Our target was Doc, the "death on curing" protein, a toxin from a bacterial toxin–antitoxin system. The site was a patch of loops and strands beside a helix, and we began with a helical minibinder of 92 residues.

The target sequence: MNIVIAKLAQQEFNDSKEFYEIEQSGLGFRFEKEIENSLLRIKQFPNTWPIELGDVRHYFVHKFPYKILYSVQDDIILILAFAHQHRKPYYWIERINQKEE

The starting binder: MLSEKEIKKLLEKLLEKLKEGSDNIYEMIKSFSDEQLQSLLEFIVEKLYADNKESYEMAEEFANDDDLLVDFMYNVVLAYPDEIKEIIKKIR

In silico complex, binder last:
């Protein structure tokens, strides 16, 4: 099952990685590795991680205050957000219908 | 395998640590013995995932990968603290 990252989620990842790299050289790389490990967990077990709302699940990233919001739609895993845990709940809700834009 | 009373104590510790922050939760779960982790896994699958056929396949995979099991328990505790509280209240 293939992972597809929503456009706004990709922007969030890029911005977060840059933020951590500015905070400390190499920290953005460590953030990226934890996200990659998390995506591997999601890909291996797409229906196992807890549900946040409806068909949307979340995965809590280790070492960073982030969670990955995703849904399984047909034969793909759609990544809706790389959300900081303090972001407003459900700010990503309109992305559910934005597979590739 | 741990008794339900022992499982209740482990989950109470995790819920108390949740008040202190998520980083403390991960380290506590990682420190549990293999028997504690396996007992928690079986309990959670039975109580929260009973109608999910994939949960039994998942349980076999997690039994053979401690890092994956720690990740699973971490996610469950962060996502379902109120559900866990309700389930363990029913244990005498």
């Amino acid at each position: 099952m293939n992972i597809v990252i929503a456009k706004l989620a990709q922007q969030e990842f890029n911005d977060s990685k840059e933020f951590y790299e500015i905070e400390q050289s190499g920290l953005g790389f460590r953030f990226e590795k934890e996200i990659e490990n998390s995506l591997l967990r999601i890909k291996q077990f797409p229906n196992t991680w807890p549900i946040e709302l409806g068909d949307v699940r979340h995965y809590f990233v280790h070492k960073f205050p982030y969670k990955i919001l995703y849904s399984v739609q047909d034969d793909i895993i759609l990544i809706l957000a790389f959300a900081h845990q303090h972001r407003k709940p459900y700010y990503w809700i309109e992305r559910i219908n934005q597979k590739e834009e | 395998m741990l008794s339900e009373k022992e499982i209740k104590k482990l989950l109470e510790k995790l819920l108390e640590k949740l008040k202190e922050g998520s980083d403390n939760i991960y380290e506590m779960i990682k420190s549990f013995s293999d028997e504690q982790l396996q007992s928690l896994l079986e309990f959670i699958v039975e109580k929260l995932y009973a109608d999910n056929k994939e949960s039994y396949e998942m349980a076999e995979e997690f039994a053979n990968d401690d890092d994956l099991l720690v990740d699973f328990m971490y996610n469950v505790v962060l996502a379902y603290p109120d559900e866990i509280k309700e389930i363990i209240k029913k244990i005498r």

At this site, Doc offered the rings of Phe45, Trp49, Pro50, Tyr59 and Phe60, alongside polar residues such as Arg41, Thr48 and His62. Every structure and binding outcome here was computed from a model, not measured. Each mutant was made from the best design so far, the incumbent, and compared with it.

## Mutant 1

We started with M58L+N75L. The binder's Met58, in helix 4, rested on target Thr48. Its Asn75, in helix 5, sat against Doc's Trp49, Pro50, Tyr59 and Phe60 and hydrogen-bonded to the Phe60 backbone.

The pair was predicted to weaken binding greatly, and the starting design stayed. No reliable bound arrangement emerged. Leucine's side chain cannot make that hydrogen bond, a plausible cause, though M58L may have contributed.

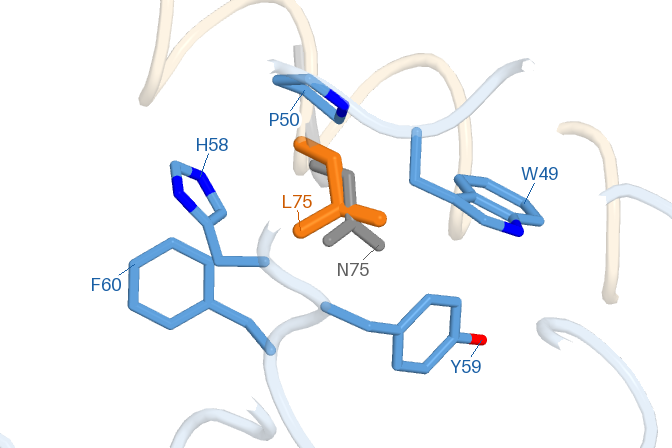
N75L, with the old side chain in gray, the new one in orange, and target Trp49, Pro50, His58, Tyr59 and Phe60 in blue. Here and below, any dashes link polar atoms that lie close in one sampled model; a bond that most other predictions lack is treated as absent in the text.

## Mutant 2

Next came D71Y+Y80L. Asp71, in binder helix 5, formed a salt bridge with target Arg41. Tyr80, in a binder loop, touched Doc's Pro50 and hydrogen-bonded to its Ile51 backbone.

The predicted effect was neutral, and neither swap was kept. The new tyrosine hydrogen-bonded to target Arg41 and lay against it and His62. The leucine still touched target Pro50, although binder Asn75 no longer did. The added packing may have offset the losses.

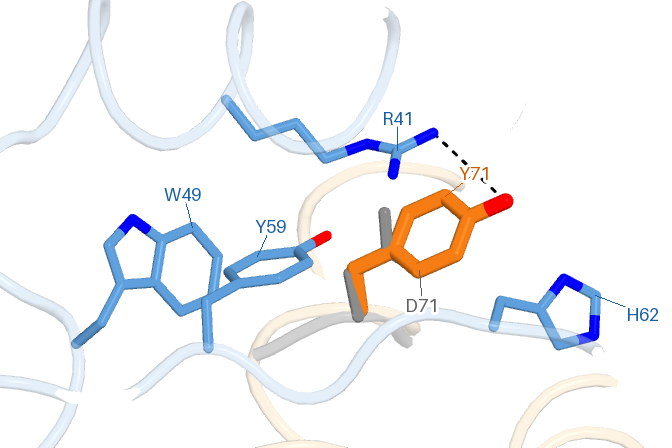
D71Y beside target Arg41, Trp49, Tyr59 and His62.

## Mutant 3

L48T+E61L+N75Q involved three binder helices. Leu48, in helix 3, had no lasting contact with Doc, Glu61 in helix 4 leaned on target Phe45, and Asn75 held the backbone of target Phe60.

This mutant was expected to be a much stronger binder and became the incumbent. Thr48 of the binder stayed off the target, while Leu61 and Gln75 kept their predecessors' partners. Binder Asp71 gained packing against Doc's Tyr59 and a hydrogen bond to its His62, and binder Tyr74 left target Phe60. Perhaps the longer amide seated helix 5 better, or leucine suited an aromatic neighbor better than glutamate had. The three effects could not be separated.

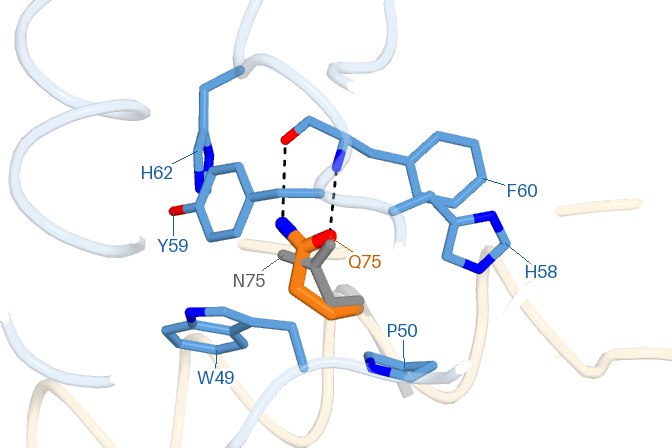
N75Q among target Trp49, Pro50, Tyr59, Phe60 and His62.

## Mutant 4

In E54D+L61K+D65N, the binder's loop residue Glu54 had by now formed a salt bridge with target Arg57. Leu61 covered target Phe45, and Asp65, also in a loop, grazed target Arg41.

Predicted binding hardly moved, so the incumbent remained. The shorter Asp54 lost the bridge, Lys61 hydrogen-bonded to target Thr48, and Asn65 brushed target Phe45. Either the old contacts mattered little or the new ones compensated.

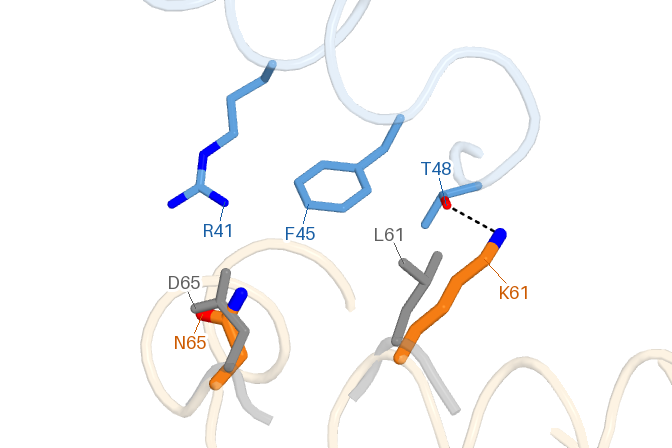
L61K and D65N near target Arg41, Phe45 and Thr48.

## Mutant 5

L11K+L78F paired Leu11, a helix 1 residue with no regular target partner, with Leu78, which met target Phe60 from helix 5.

The mutant was inferior by the score and was dropped. Phe78 still met target Phe60, and the binder's Asp67 gained a backbone hydrogen bond to target Arg41. However, binder Tyr26, Leu61 and Tyr80 lost their links to Doc's His62, Phe45 and Ile51, respectively. Lys11 stayed off the target, but its charge may have unsettled the binder's own packing.

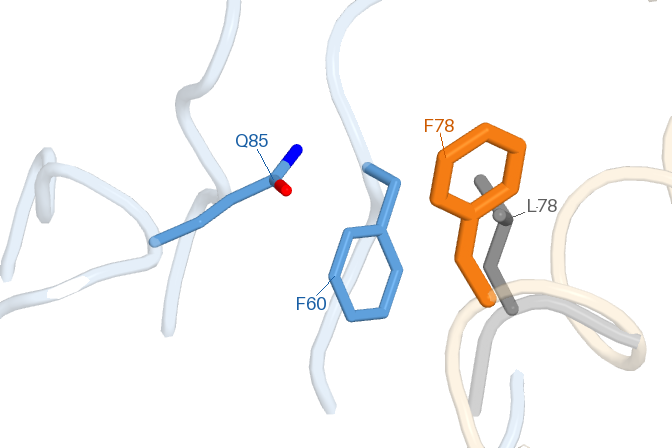
L78F with target Phe60 and Gln85.

## Mutant 6

D65N+D71E replaced two binder aspartates. Asp65 only skimmed target Arg41. Asp71 formed a salt bridge to it, packed against Doc's Trp49 and Tyr59, and hydrogen-bonded to its Tyr59 and His62.

Binding was predicted to stay about the same, and the incumbent held. Asn65 had no stable contact, while Glu71 preserved the salt bridge and both hydrogen bonds. There was apparently room for a longer acid.

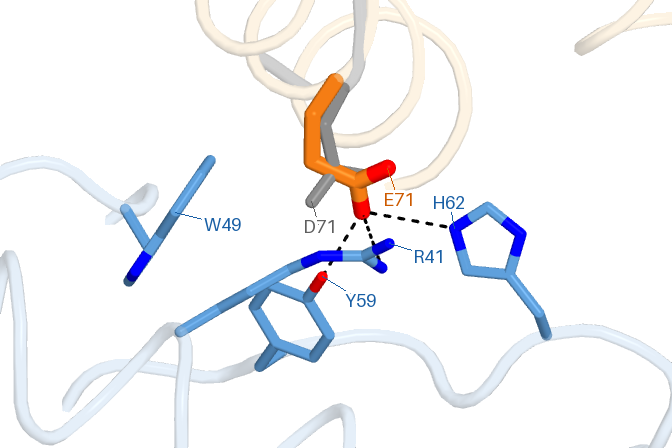
D71E facing target Arg41, Trp49, Tyr59 and His62.

## Mutant 7

Q75Y+Y80I changed two residues that hydrogen-bonded to Doc's backbone, Gln75 at target Phe60 and Tyr80 at target Ile51.

The predicted effect was strongly negative, and the mutant, which could not be placed confidently, was discarded. Since mutant 2 had tolerated an aliphatic residue at position 80, suspicion fell on Tyr75, whose rigid ring may not have fitted the amide's space.

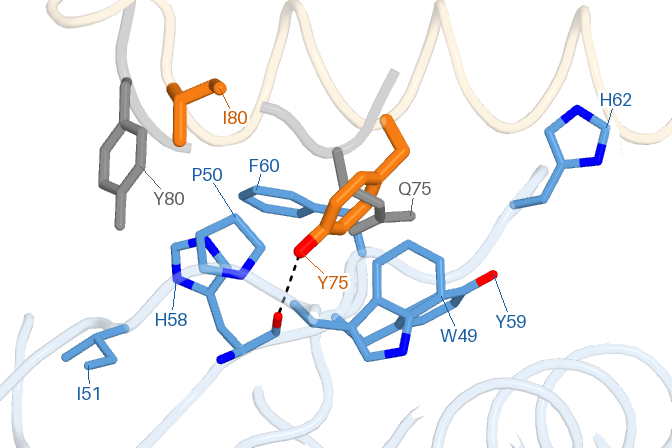
Q75Y and Y80I with target Trp49, Pro50, Ile51, Tyr59 and Phe60.

## Mutant 8

V70I+Q75N altered Val70, a helix 5 residue without a steady target partner, and returned Gln75, nestled among Doc's rings, to asparagine.

It was expected to be a weaker binder and was not kept. Ile70 stayed clear of Doc, and Asn75 made the same contacts as glutamine, so contacts alone did not explain the result. The shorter amide may have reached its partners less comfortably.

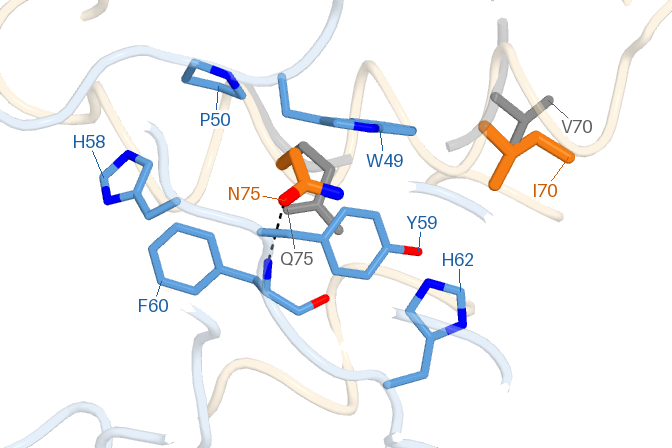
Q75N and V70I with target Trp49, Pro50, Tyr59 and Phe60.

## Mutant 9

Y74S+A79H also lay in helix 5. The binder's Tyr74 now rested against target His62, and its Ala79 against target Pro50 and His58.

These swaps were predicted to impair binding severely and were rejected. The complex was too uncertain to interpret. Histidine may have crowded a spot suited to a methyl group, serine may have given up useful packing, or both.

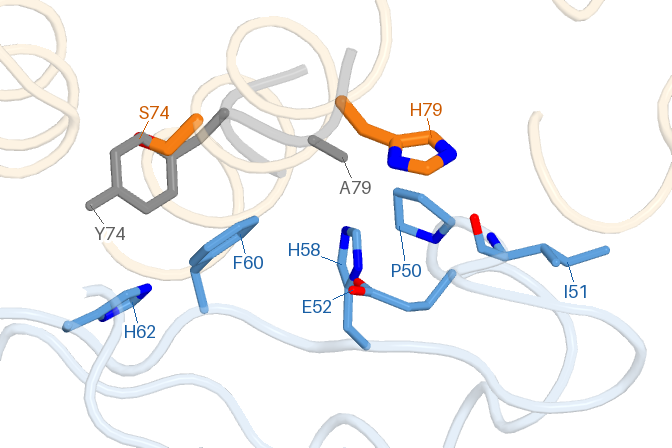
A79H and Y74S near target Pro50, His58, Phe60 and His62.

## Mutant 10

Then came E54L+L68R+Y80F. Glu54 paired with target Arg57, Leu68 in helix 5 lay against target Phe45 and Trp49, and Tyr80 engaged target Pro50 and Ile51.

By the score, this mutant was far inferior, leaving the incumbent in place. It had no dependable bound structure. Putting a charge into a hydrophobic contact at position 68 was a plausible cause, although the other swaps each removed a polar bonding group.

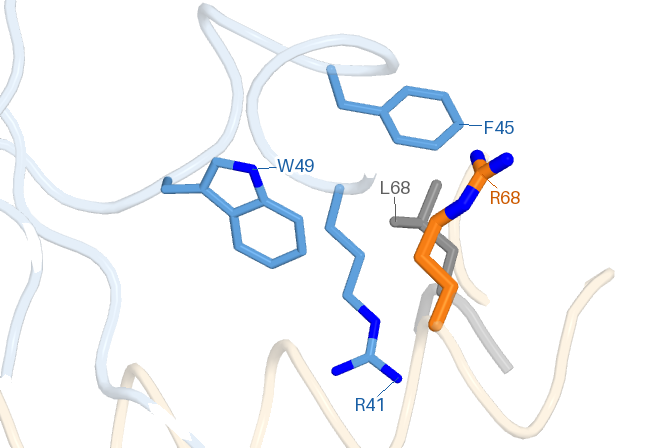
L68R beside target Arg41, Phe45 and Trp49.

## Mutant 11

F62Q+D71M replaced Phe62, which lightly touched target Thr48 from helix 4, and Asp71, with its polar links to target Arg41, Tyr59 and His62.

The combination was predicted to weaken binding sharply and was set aside. Met71 packed against target Trp49 and Tyr59 but made none of those polar links. Gln62 met target Phe45, while binder Leu61 left that ring and Tyr74 left target His62. Unlike tyrosine or glutamate, methionine offered position 71 no good hydrogen-bonding group, which probably hurt. Losing the binder's Phe62 may have mattered too.

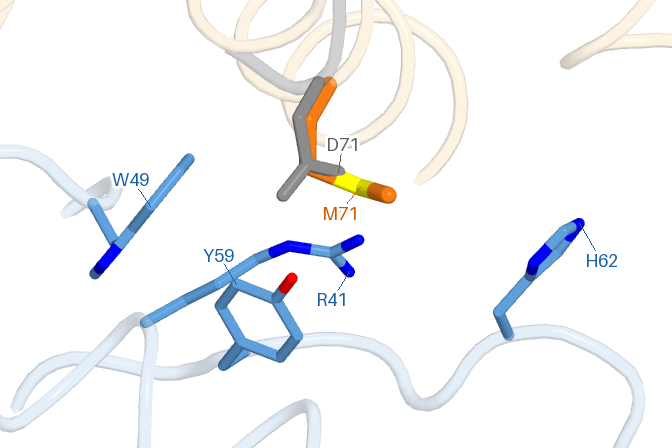
D71M among target Arg41, Trp49, Tyr59 and His62.

## Mutant 12

D67W+L78V changed two residues of helix 5. Asp67 just reached target Arg41, and Leu78 sat on target Phe60.

A large negative effect was predicted, so neither swap went forward. Trp67 packed against target Arg41, and Val78 still touched target Phe60, leaving no obvious explanation in the contacts. Valine's smaller surface and poorer helix preference were possibilities, as was tryptophan's bulk.

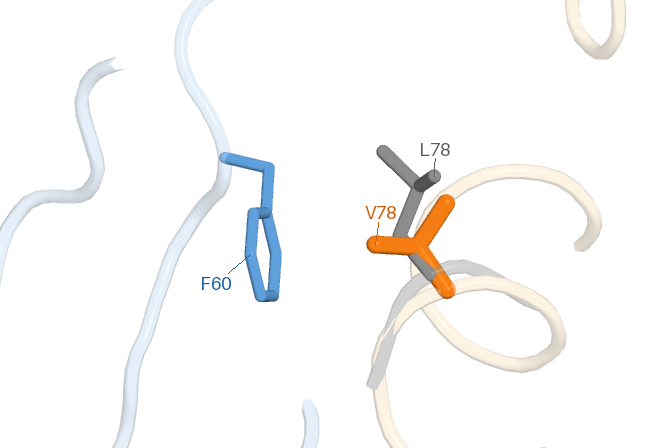
L78V next to target Phe60.

## Mutant 13

Y26A+Y49M exchanged two binder tyrosines. Tyr26, in helix 2, leaned on target His62, and Tyr49, in helix 3, brushed target Thr48, Trp49 and Pro50.

This pair was predicted to impair binding and was left behind. Neither new residue kept a steady contact, and binder Tyr80 lost hold of target Pro50 and Ile51. One or both rings may have helped position the rest of the interface.

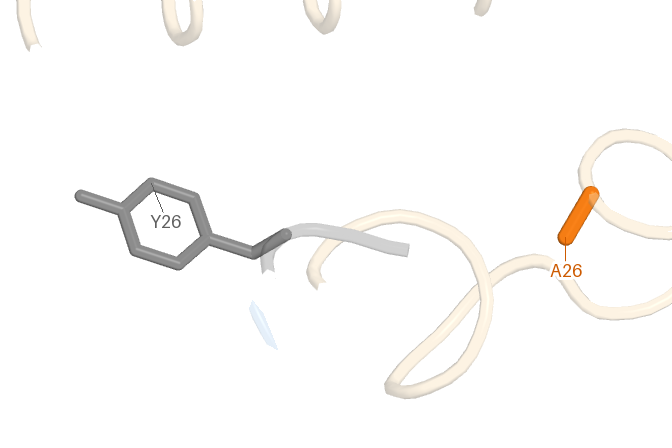
Y26A, with the old binder laid onto the new pose and no target residue close enough to draw.

## Mutant 14

Q75N+V76A shortened Gln75, the partner of Doc's Phe60 backbone, and its neighbor Val76, which grazed target Pro50.

The predicted effect was negative, and the incumbent stayed. Both positions kept their contacts. Binder Tyr74 gained target Phe60 and a hydrogen bond to Doc's Val61 backbone, while Tyr80 lost its bond to target Ile51. Asparagine had now trailed glutamine alongside two different swaps, suggesting that length mattered.

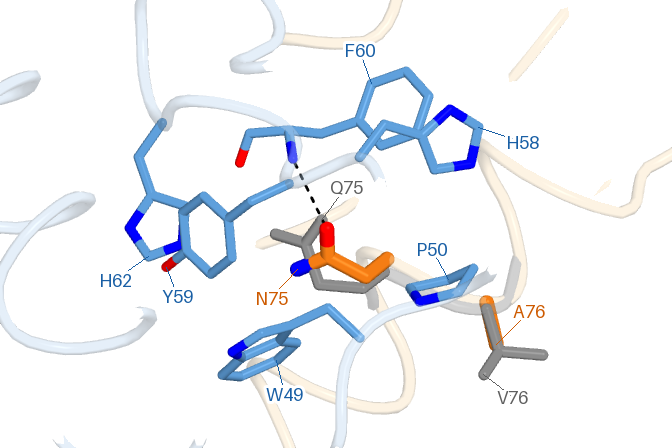
Q75N and V76A beside target Trp49, Pro50, Tyr59 and Phe60.

## Mutant 15

F72Q+Q75L+L78M ran along one face of helix 5. Phe72 touched target Thr48, while Gln75 and Leu78 both engaged target Phe60.

The mutant was expected to be a far weaker binder and was discarded. As in mutant 1, leucine at position 75 came with no trustworthy placement. That pointed to the missing amide, without clearing the other swaps.

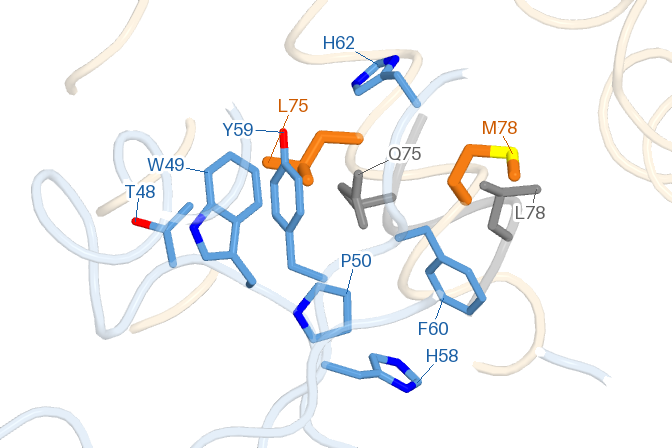
Q75L and L78M, laid onto the earlier design's pose, near target Thr48, Trp49, Tyr59 and Phe60.

## Mutant 16

In D71I+Q75Y+L78M, the old residues supplied the salt bridge to target Arg41, the hydrogen bond to Doc's Phe60 backbone, and packing against that residue, respectively.

It proved greatly inferior by the score and was not retained. No convincing complex formed in the model. A nonpolar residue at 71 and a ring at 75 had each accompanied earlier large losses, so either could have been responsible.

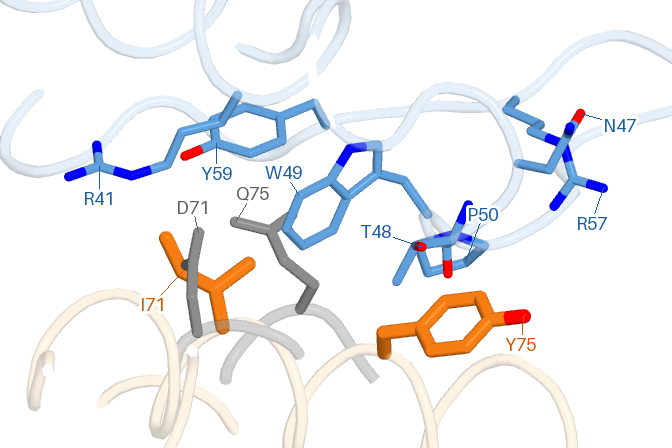
Q75Y and D71I with target Arg41, Trp49, Pro50 and Tyr59.

## Mutant 17

Q75I+L78Y+Y80M replaced Gln75 and Leu78, both against target Phe60, and Tyr80, against target Pro50 and Ile51.

Together they were predicted to impair binding heavily, and the incumbent stood. The binder's position was again unresolved. Isoleucine, branched and nonpolar, could not reproduce glutamine's hydrogen bond, which was probably part of the problem.

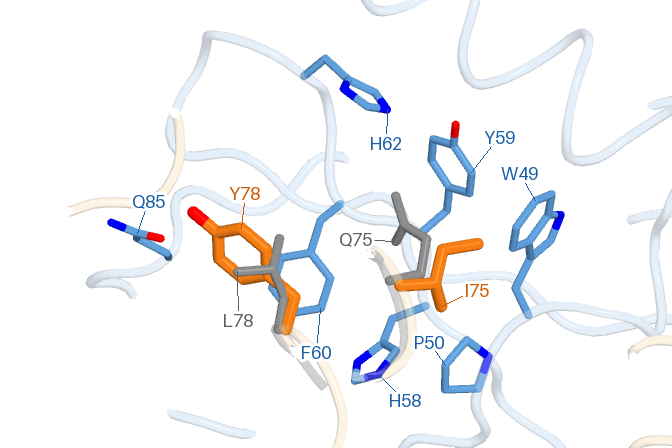
Q75I and L78Y, laid onto the earlier design's pose, near target Trp49, Pro50, Phe60 and Gln85.

## Mutant 18

G21S+L78F combined a swap at Gly21, in helix 1 and without a lasting target contact, with another at Leu78, on target Phe60.

The pair was predicted to strengthen binding, and this mutant became the incumbent. Ser21 hydrogen-bonded to the backbone of target Lys63, binder Glu20 packed against that lysine, and Phe78 stayed on target Phe60. Binder Tyr26 lost target His62, and Tyr80 lost its bond to target Ile51. Mutant 5 had shared both those losses and L78F, so the contrast suggested a benefit from serine, a cost from L11K, or both. The value of phenylalanine alone remained unknown.

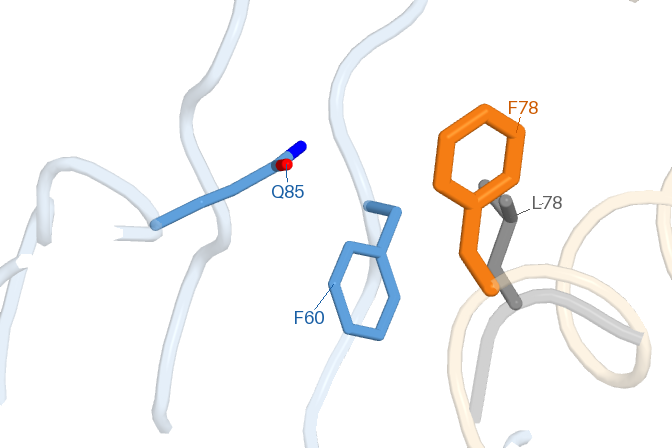
L78F alongside target Phe60 and Gln85.

## What Doc wanted from a binder

The best design overall was mutant 18, carrying G21S+L48T+E61L+N75Q+L78F. It was expected to be a much stronger binder than the start, and its interface was modeled with confidence.

Its sequence: MLSEKEIKKLLEKLLEKLKESSDNIYEMIKSFSDEQLQSLLEFIVEKTYADNKESYEMAELFANDDDLLVDFMYQVVFAYPDEIKEIIKKIR

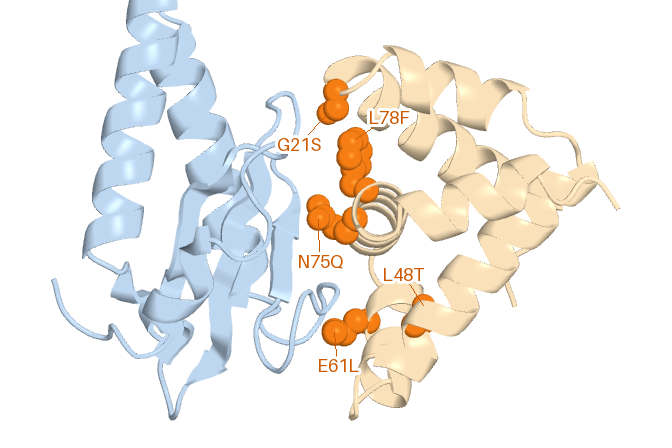
The whole final complex, with Doc in pale blue, the binder in pale orange, and side chains that differ from the start as orange spheres.

The predictions favored an interface carried by binder helix 5. At position 75 they favored an amide, glutamine ahead of asparagine, tucked against Doc's Trp49, Pro50 and Tyr59 and bonded to its Phe60 backbone. At position 71 they favored a polar partner for target Arg41: either acid served, and tyrosine was tolerated.

Around those anchors, the favored binder placed Leu68 and Phe72 against target Trp49, leucine or phenylalanine at 78 against target Phe60, Tyr74 against target His62, and a small Ala79 by target Pro50 and His58. Helix 4 added Met58, Leu61 and Phe62 over Doc's Phe45 and Thr48, while the binder's Ser21 offered a hydrogen bond to Doc's Lys63 backbone. Binder positions 54, 61, 65 and 80 tolerated some change.

Because swaps always came in groups, the warnings were inferences too. The predictions disfavored aliphatic or aromatic residues at binder position 75 most consistently. They also went against designs with a nonpolar residue at 71, arginine at 68, valine at 78, histidine at 79, or the tyrosines at 26 and 49 both removed.